Biochemist: The target is a LysR family transcriptional regulator from Cyanophyceae.

Target sequence: MFPFRQSFSGSCPHPNWDDLDFRHLKFAVAVAEQQSFVKAADHLQIDQGFLSRQIRLLEKRLGFELFDRRRRSPLTLTEAGKVFIKEACFILAHTQHAIESANKSIEAKKVV

Starting nanobody, numbered sequentially along the chain: EVQLVESGGGLVQAGGSLRLSCVASGISGRFLLMAWYRQPPGNERDWVATIALDDARYADSVKGRFTVSRDNAKNTLYLQMNSLEPEDTATYYCWDFFKNIWGQGTLVTVSS

Predicted structure:
Amino acid sequence: MFPFRQSFSGSCPHPNWDDLDFRHLKFAVAVAEQQSFVKAADHLQIDQGFLSRQIRLLEKRLGFELFDRRRRSPLTLTEAGKVFIKEACFILAHTQHAIESANKSIEAKKVV
Amino acid sequence: EVQLVESGGGLVQAGGSLRLSCVASGISGRFLLMAWYRQPPGNERDWVATIALDDARYADSVKGRFTVSRDNAKNTLYLQMNSLEPEDTATYYCWDFFKNIWGQGTLVTVSS
Repeated sequence: MFPFRQSFSGSCPHPNWDDLDFRHLKFAVAVAEQQSFVKAADHLQIDQGFLSRQIRLLEKRLGFELFDRRRRSPLTLTEAGKVFIKEACFILAHTQHAIESANKSIEAKKVV
Repeated sequence: EVQLVESGGGLVQAGGSLRLSCVASGISGRFLLMAWYRQPPGNERDWVATIALDDARYADSVKGRFTVSRDNAKNTLYLQMNSLEPEDTATYYCWDFFKNIWGQGTLVTVSS
């Protein structure tokens, strides 16, 4: 159990994973991959304004920015963004691996 | 349209080495999260390695023998396979996670 500074305005004084939507990891990585909110939204087949807003909300919950918006093209990652996007990529990849491993367990363990 | 094409497979003796290539074509942007999978004859597809940004993770069965790298200027992903064993015999596929595209595969046969 890690110590925290103290309780404050909310019942959850620090970000927790319950507040993070898993699909937002996919959004953030898509933006990083395309280096453009417009291109990422087109790839994801969603509204660009919605995507931009969801990324802003994610950054607010994380407490740091992922993208450096001072340059419009190509869109670049902040230093914290590089670290977070790398780990988000591995989380998504590991989720796929978990699904595949579970499927193999089902096939190997046939009902007798 | 984005396509992945694997090459570099072939017949090699146990203890030998091969380097596989996966060339991505068709579109600009980055390939942030890519993976190598393999399918042994008559078996399910198994995860081999994943690369995210500048870092890679490996299945235990290949760790220390296989190395993933990439050349972003050429949009090429590499799999260096050393100390090959007959159990490494499989069709090797590269996969882009977010674009959800697979190559057609390249066959590696390791003879004892």

Structural biologist: Every structure and change in binding here is a computed prediction rather than a laboratory measurement.

Biochemist: What does F31G do in the binder's CDR1?

Structural biologist: It is predicted to improve binding, and this design becomes the incumbent. Phe31 and the new glycine both only graze the target's Glu33, so contacts don't explain the gain. Glycine's backbone freedom may suit the loop.

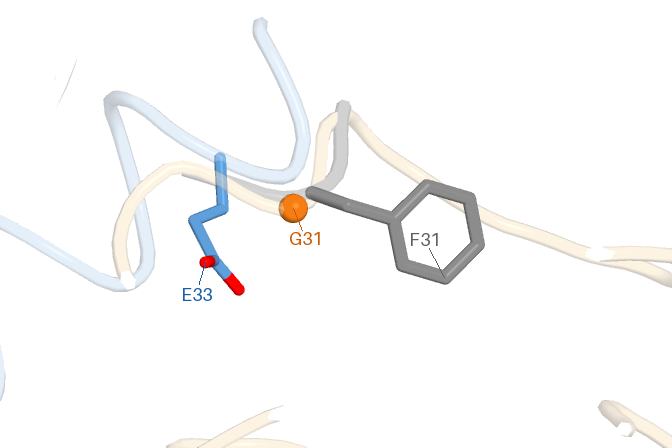
F31G beside the target's Glu33, with the old side chain gray, the new orange and target residues blue. Each close-up shows one of several predicted models, with close polar atoms joined by dashes; a bond that most other predictions lack is treated as absent in the text.

Biochemist: And L53K, in CDR2?

Structural biologist: It ranks worse and is dropped. Leu53 rests against the target's Lys82, Ile85 and Lys86, whereas lysine finds no lasting contact. The target's lysines probably welcome a hydrophobic neighbor along their stems but repel another positive charge.

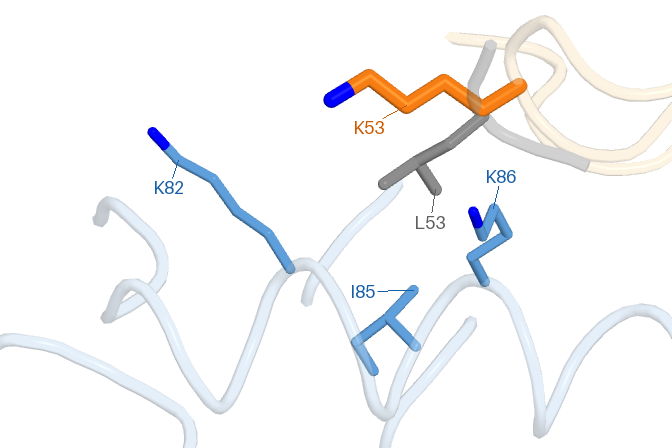
L53K with the target's Lys82, Ile85 and Lys86.

Biochemist: How about L33P in CDR1 with D55F in CDR2?

Structural biologist: The pair is predicted to destabilize the complex. Leu33 touches the target's Cys89 and Ala93, proline only Cys89, and the binder's Arg30 loses a backbone hydrogen bond to the target's Glu33. Phe55 still meets the target's Lys86 and Phe90, but without aspartate's salt bridge to Lys86. Either substitution could be responsible.

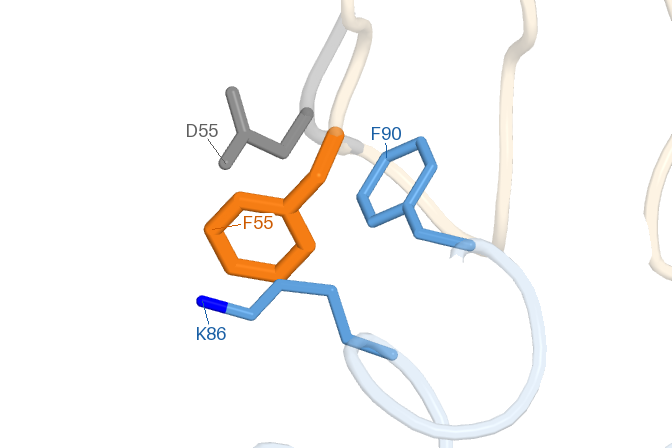
D55F with the target's Lys86 and Phe90.

Biochemist: What about L33Y?

Structural biologist: This design underperforms in silico. Tyrosine keeps leucine's partners and also reaches the target's Val29 and Leu92, but the binder's Phe98 loses those same residues. The ring may be displacing a neighbor rather than filling empty space.

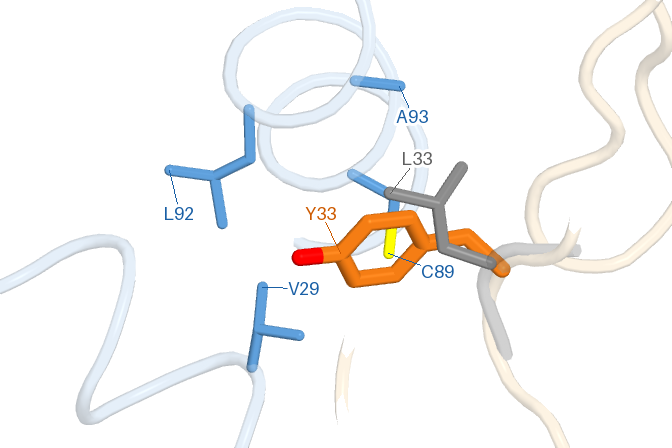
L33Y with the target's Val29, Cys89, Leu92 and Ala93.

Biochemist: Suppose we combine L32Y, in CDR1, with D55L?

Structural biologist: That is predicted to impair binding. Leu32 lies against the target's Ala32 and Glu33, with a backbone hydrogen bond to the latter. Tyrosine keeps these and adds Val29, Ile85 and Cys89, while the binder's Leu33 loses Cys89. Leu55 holds the target's Phe90 but lets go of Lys86. The two effects can't be separated.

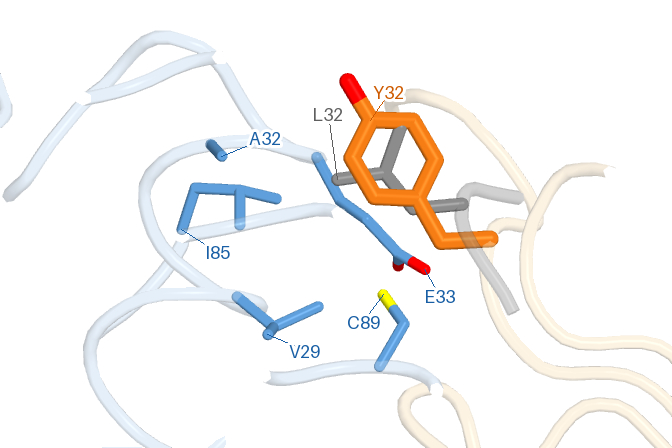
L32Y with the target's Val29, Ala32, Glu33, Ile85 and Cys89.

Biochemist: And L33V?

Structural biologist: It ranks worse, leaving F31G as the only substitution retained. The shorter valine still touches the target's Cys89 but not Ala93, suggesting that reach matters here.

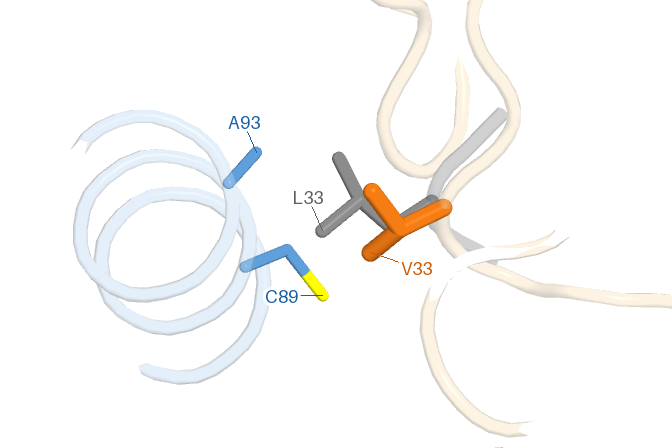
L33V with the target's Cys89 and Ala93.

Biochemist: In CDR3, what does F97Y do?

Structural biologist: It outperforms the incumbent in silico and is carried forward. Phenylalanine lies against the target's Leu92 and Gln96, while tyrosine only brushes Gln96. The binder's Phe98 also trades the target's Leu92 for Ala30. These contacts offer no clear reason for the gain.

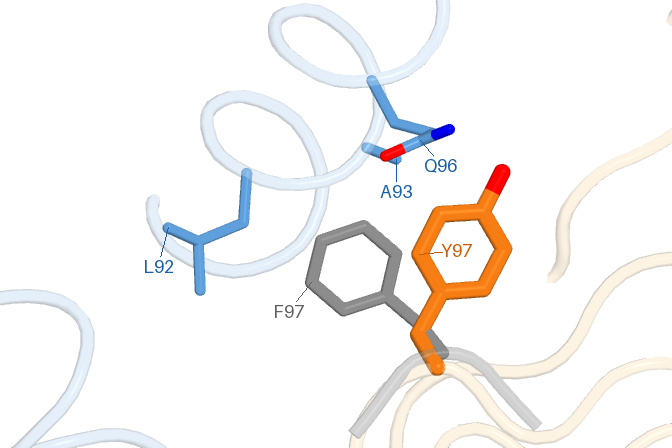
F97Y with the target's Leu92, Ala93 and Gln96.

Biochemist: What about L32V with L53S?

Structural biologist: Together they are predicted to be deleterious. Val32 keeps its hold on the target's Glu33 but loses Ala32. Ser53 only skims the target's Lys86, giving up Lys82 and Ile85. Both shed hydrophobic surface, so either may contribute.

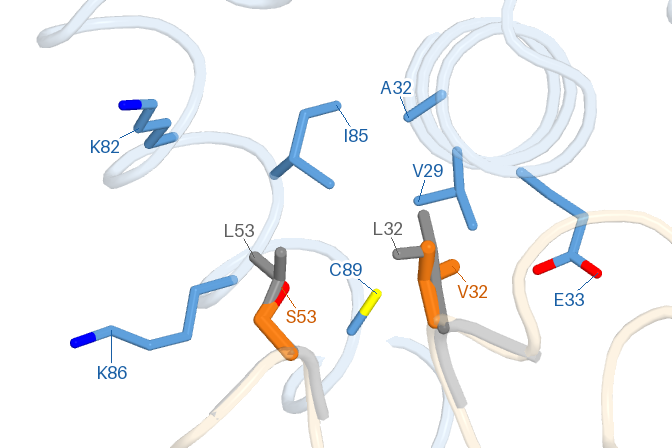
L32V and L53S with target residues including Ala32, Glu33, Lys82, Ile85 and Lys86.

Biochemist: And D55S?

Structural biologist: It is predicted to be neutral, so the incumbent keeps Asp55. Serine stays against the target's Lys86 and Phe90 without the salt bridge, which suggests that this charge pair contributes little.

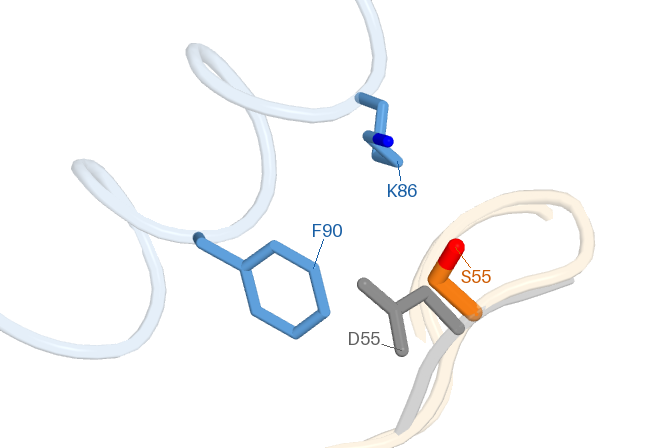
D55S with the target's Lys86 and Phe90.

Biochemist: How does R30L with L33Y fare in CDR1?

Structural biologist: This pair is predicted to stabilize the complex and becomes the incumbent. Arg30 touches the target's Glu33 and Gln35, hydrogen bonding to Glu33, whereas leucine has no stable partner. The binder's Gly31 and Lys99 also lose their bonds to Glu33. Tyr33 again spans the target's Val29, Cys89, Leu92 and Ala93. Since L33Y ranks worse in the earlier design, its value may depend on Leu30 or Tyr97, but neither member of the pair can take sole credit.

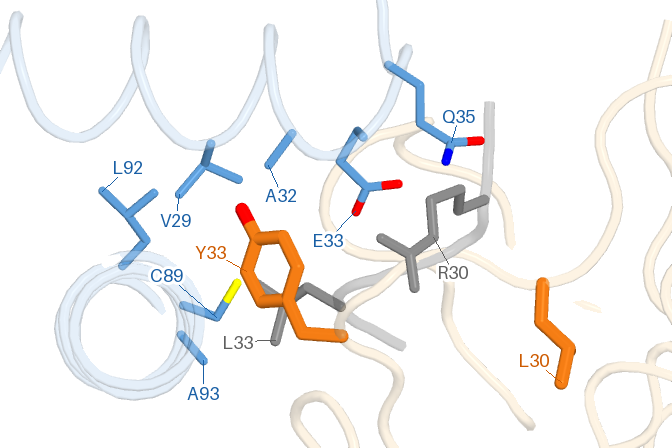
L33Y and R30L with target residues including Val29, Glu33, Gln35, Cys89, Leu92 and Ala93.

Biochemist: What about R57K, in CDR2?

Structural biologist: It ranks far worse. Lysine keeps arginine's contact with the target's Phe90 but loses the salt bridge to Glu87. Farther off, the binder's framework Tyr37 loses the target's Glu100. Charge alone seems insufficient, and arginine's longer reach and forked tip may be what count.

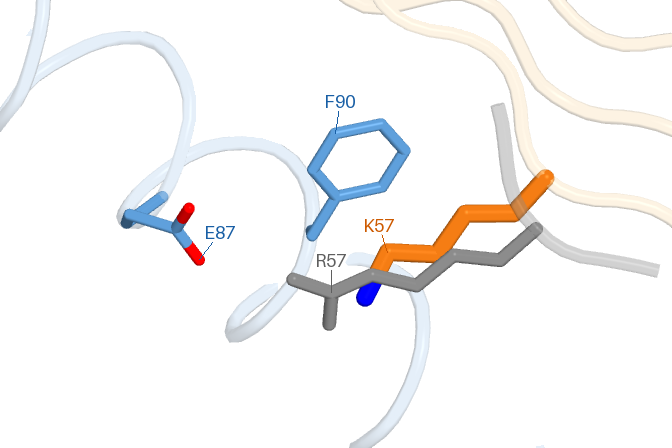
R57K with the target's Glu87 and Phe90.

Biochemist: And L32F?

Structural biologist: It is predicted to impair binding. Phenylalanine keeps the target's Ala32 and Glu33 and adds Ile85 and Cys89, but the backbone hydrogen bond to Glu33 disappears. The bulkier ring may sit awkwardly in this loop.

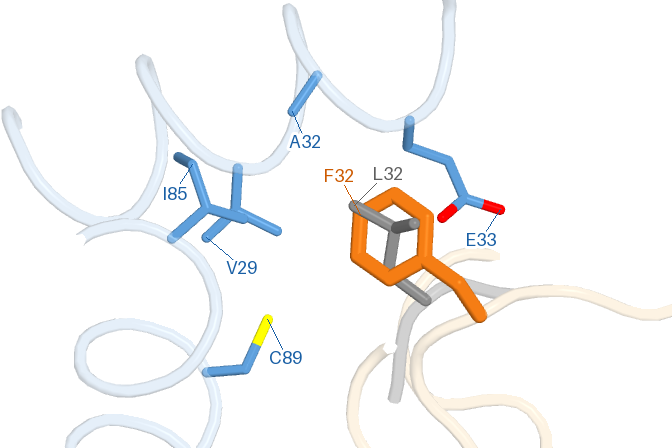
L32F with the target's Val29, Ala32, Glu33, Ile85 and Cys89.

Biochemist: What happens with N100K, in CDR3?

Structural biologist: It ranks better and joins the incumbent. Neither asparagine nor lysine makes a lasting target contact, so the effect is probably indirect. New hydrogen bonds appear from the binder's Tyr37 and Tyr97 to the target's His97, and from the binder's Trp95 to the target's Gln96.

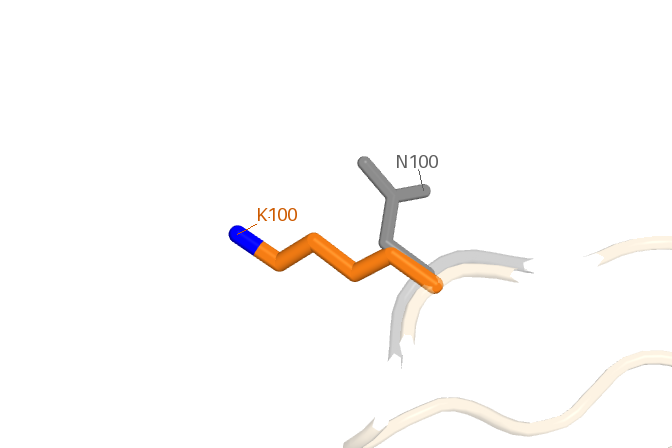
N100K, with no target residue close enough to be drawn.

Biochemist: And Y97S?

Structural biologist: It is predicted to destabilize the complex severely. By now Tyr97 lies against the target's Ala93 and Gln96 and hydrogen bonds to His97, and serine does none of this. The hydrogen bonds from the binder's Tyr37 to His97 and Trp95 to Gln96 also vanish, so the ring may support its neighbors.

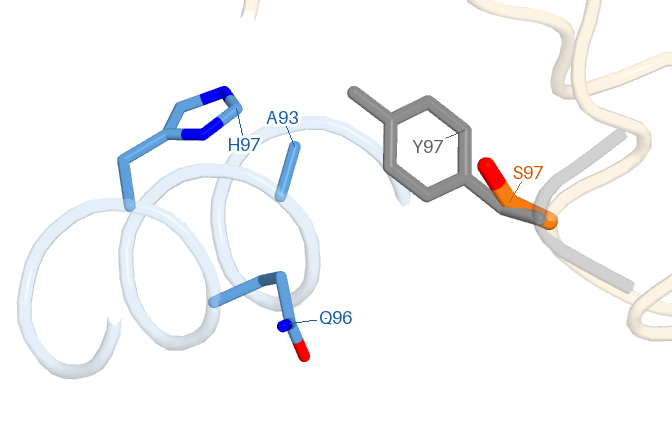
Y97S with the target's Ala93, Gln96 and His97.

Biochemist: What about Y97N with F98L, both in CDR3?

Structural biologist: That design underperforms badly in silico. Asn97 loses tyrosine's contacts, and the same neighboring hydrogen bonds go. Leu98 keeps phenylalanine's contacts with the target's Ala30, Glu33 and His43 but loses Gln34. The resemblance to Y97S points toward position 97, though F98L may contribute.

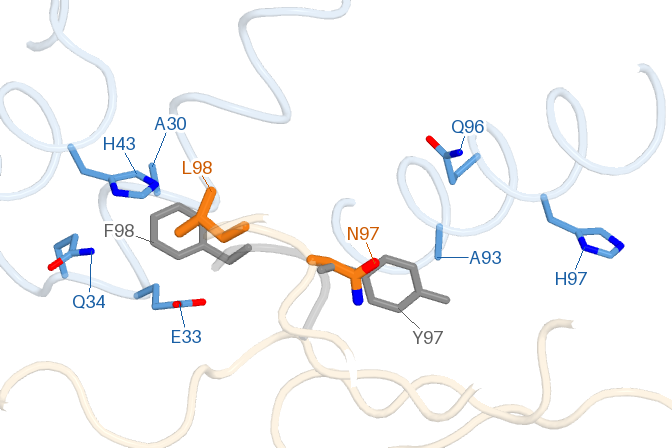
F98L and Y97N with the target's Ala30, Glu33, Gln34, His43, Ala93, Gln96 and His97.

Biochemist: In CDR1, what does G31N do?

Structural biologist: It is predicted to be deleterious, so glycine stays. Asparagine makes fuller contact with the target's Glu33, yet like the original phenylalanine it ranks below glycine. That fits a loop preferring no side chain here.

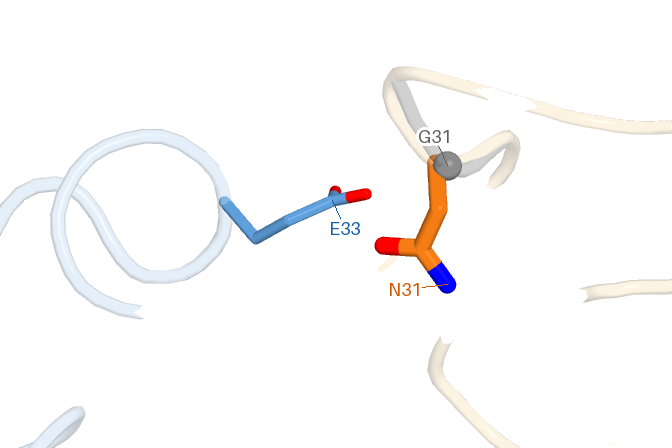
G31N with the target's Glu33.

Biochemist: And W95Y, in CDR3?

Structural biologist: It ranks about the same, and Trp95 remains. Both residues lie against the target's Gln96 and hydrogen bond to it, so either polar aromatic appears to serve.

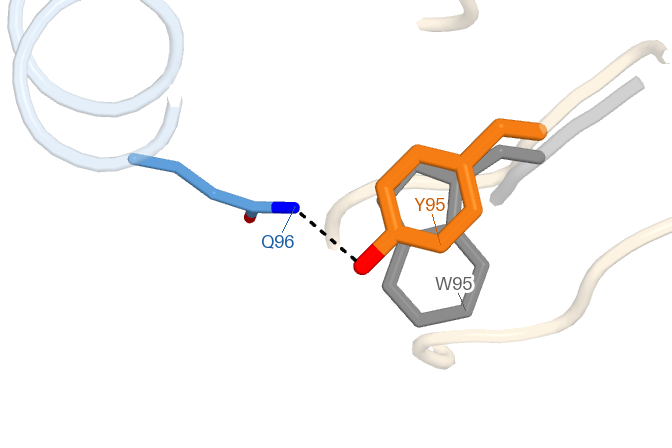
W95Y with the target's Gln96.

Biochemist: What about L32F with Y97I?

Structural biologist: The combination is predicted to impair binding greatly. Phe32 preserves leucine's contacts this time, including the hydrogen bond, but Ile97 loses the target's Ala93, Gln96 and His97. The binder's Tyr37 and Trp47 lose His97 too. L32F alone costs less in an earlier design, which suggests that removing tyrosine adds to the damage.

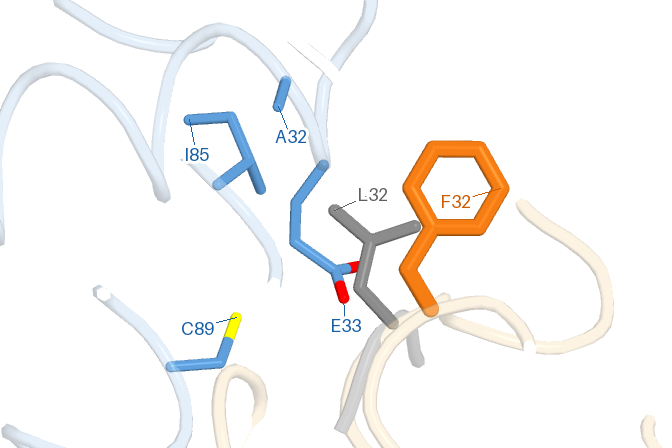
L32F with the target's Ala32, Glu33, Ile85 and Cys89.

Biochemist: Which design is best overall?

Structural biologist: The one carrying R30L, F31G, L33Y, F97Y and N100K. It ranks far better than the start, and its interface is predicted with confidence.

Final sequence: EVQLVESGGGLVQAGGSLRLSCVASGISGLGLYMAWYRQPPGNERDWVATIALDDARYADSVKGRFTVSRDNAKNTLYLQMNSLEPEDTATYYCWDYFKKIWGQGTLVTVSS

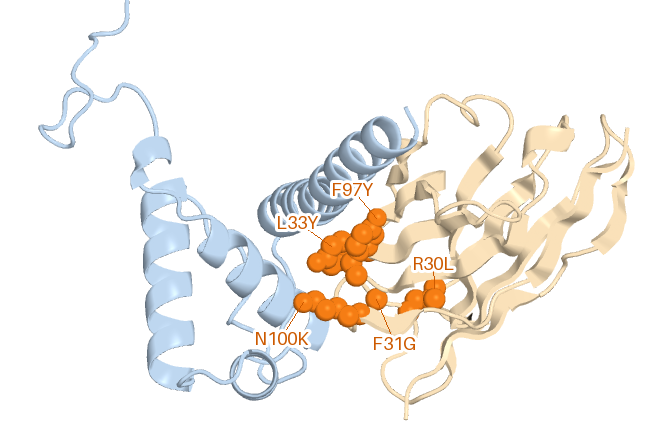
The final complex, with the target pale blue, the binder pale orange and side chains that differ from the start as orange spheres.

Biochemist: So what does this target want from a binder?

Structural biologist: The predictions favor aromatic and hydrophobic side chains laid across its helices, with specific polar anchors. The clearest preferences are binder Tyr97, facing the target's Gln96 and His97, and binder Arg57, pairing with the target's Glu87 beside Phe90. They also favor leucines at binder positions 32 and 53, glycine at 31, lysine at 100, and tyrosine at 33 in the company of Leu30 and Tyr97. Position 95 accepts tryptophan or tyrosine, and 55 aspartate or serine.

In the final model, the binder's Phe98 covers the target's Ala30, Glu33, Gln34 and His43. Framework Tyr37, Trp47 and Asp46 engage the target's Glu100, His97 and Lys104 respectively, though these three are never varied.

The predictions argue against lysine at binder positions 53 or 57, rings at 32, a shortened side chain at 33, and losing the aromatic at 97. Extra contacts alone are no guarantee of a better rank.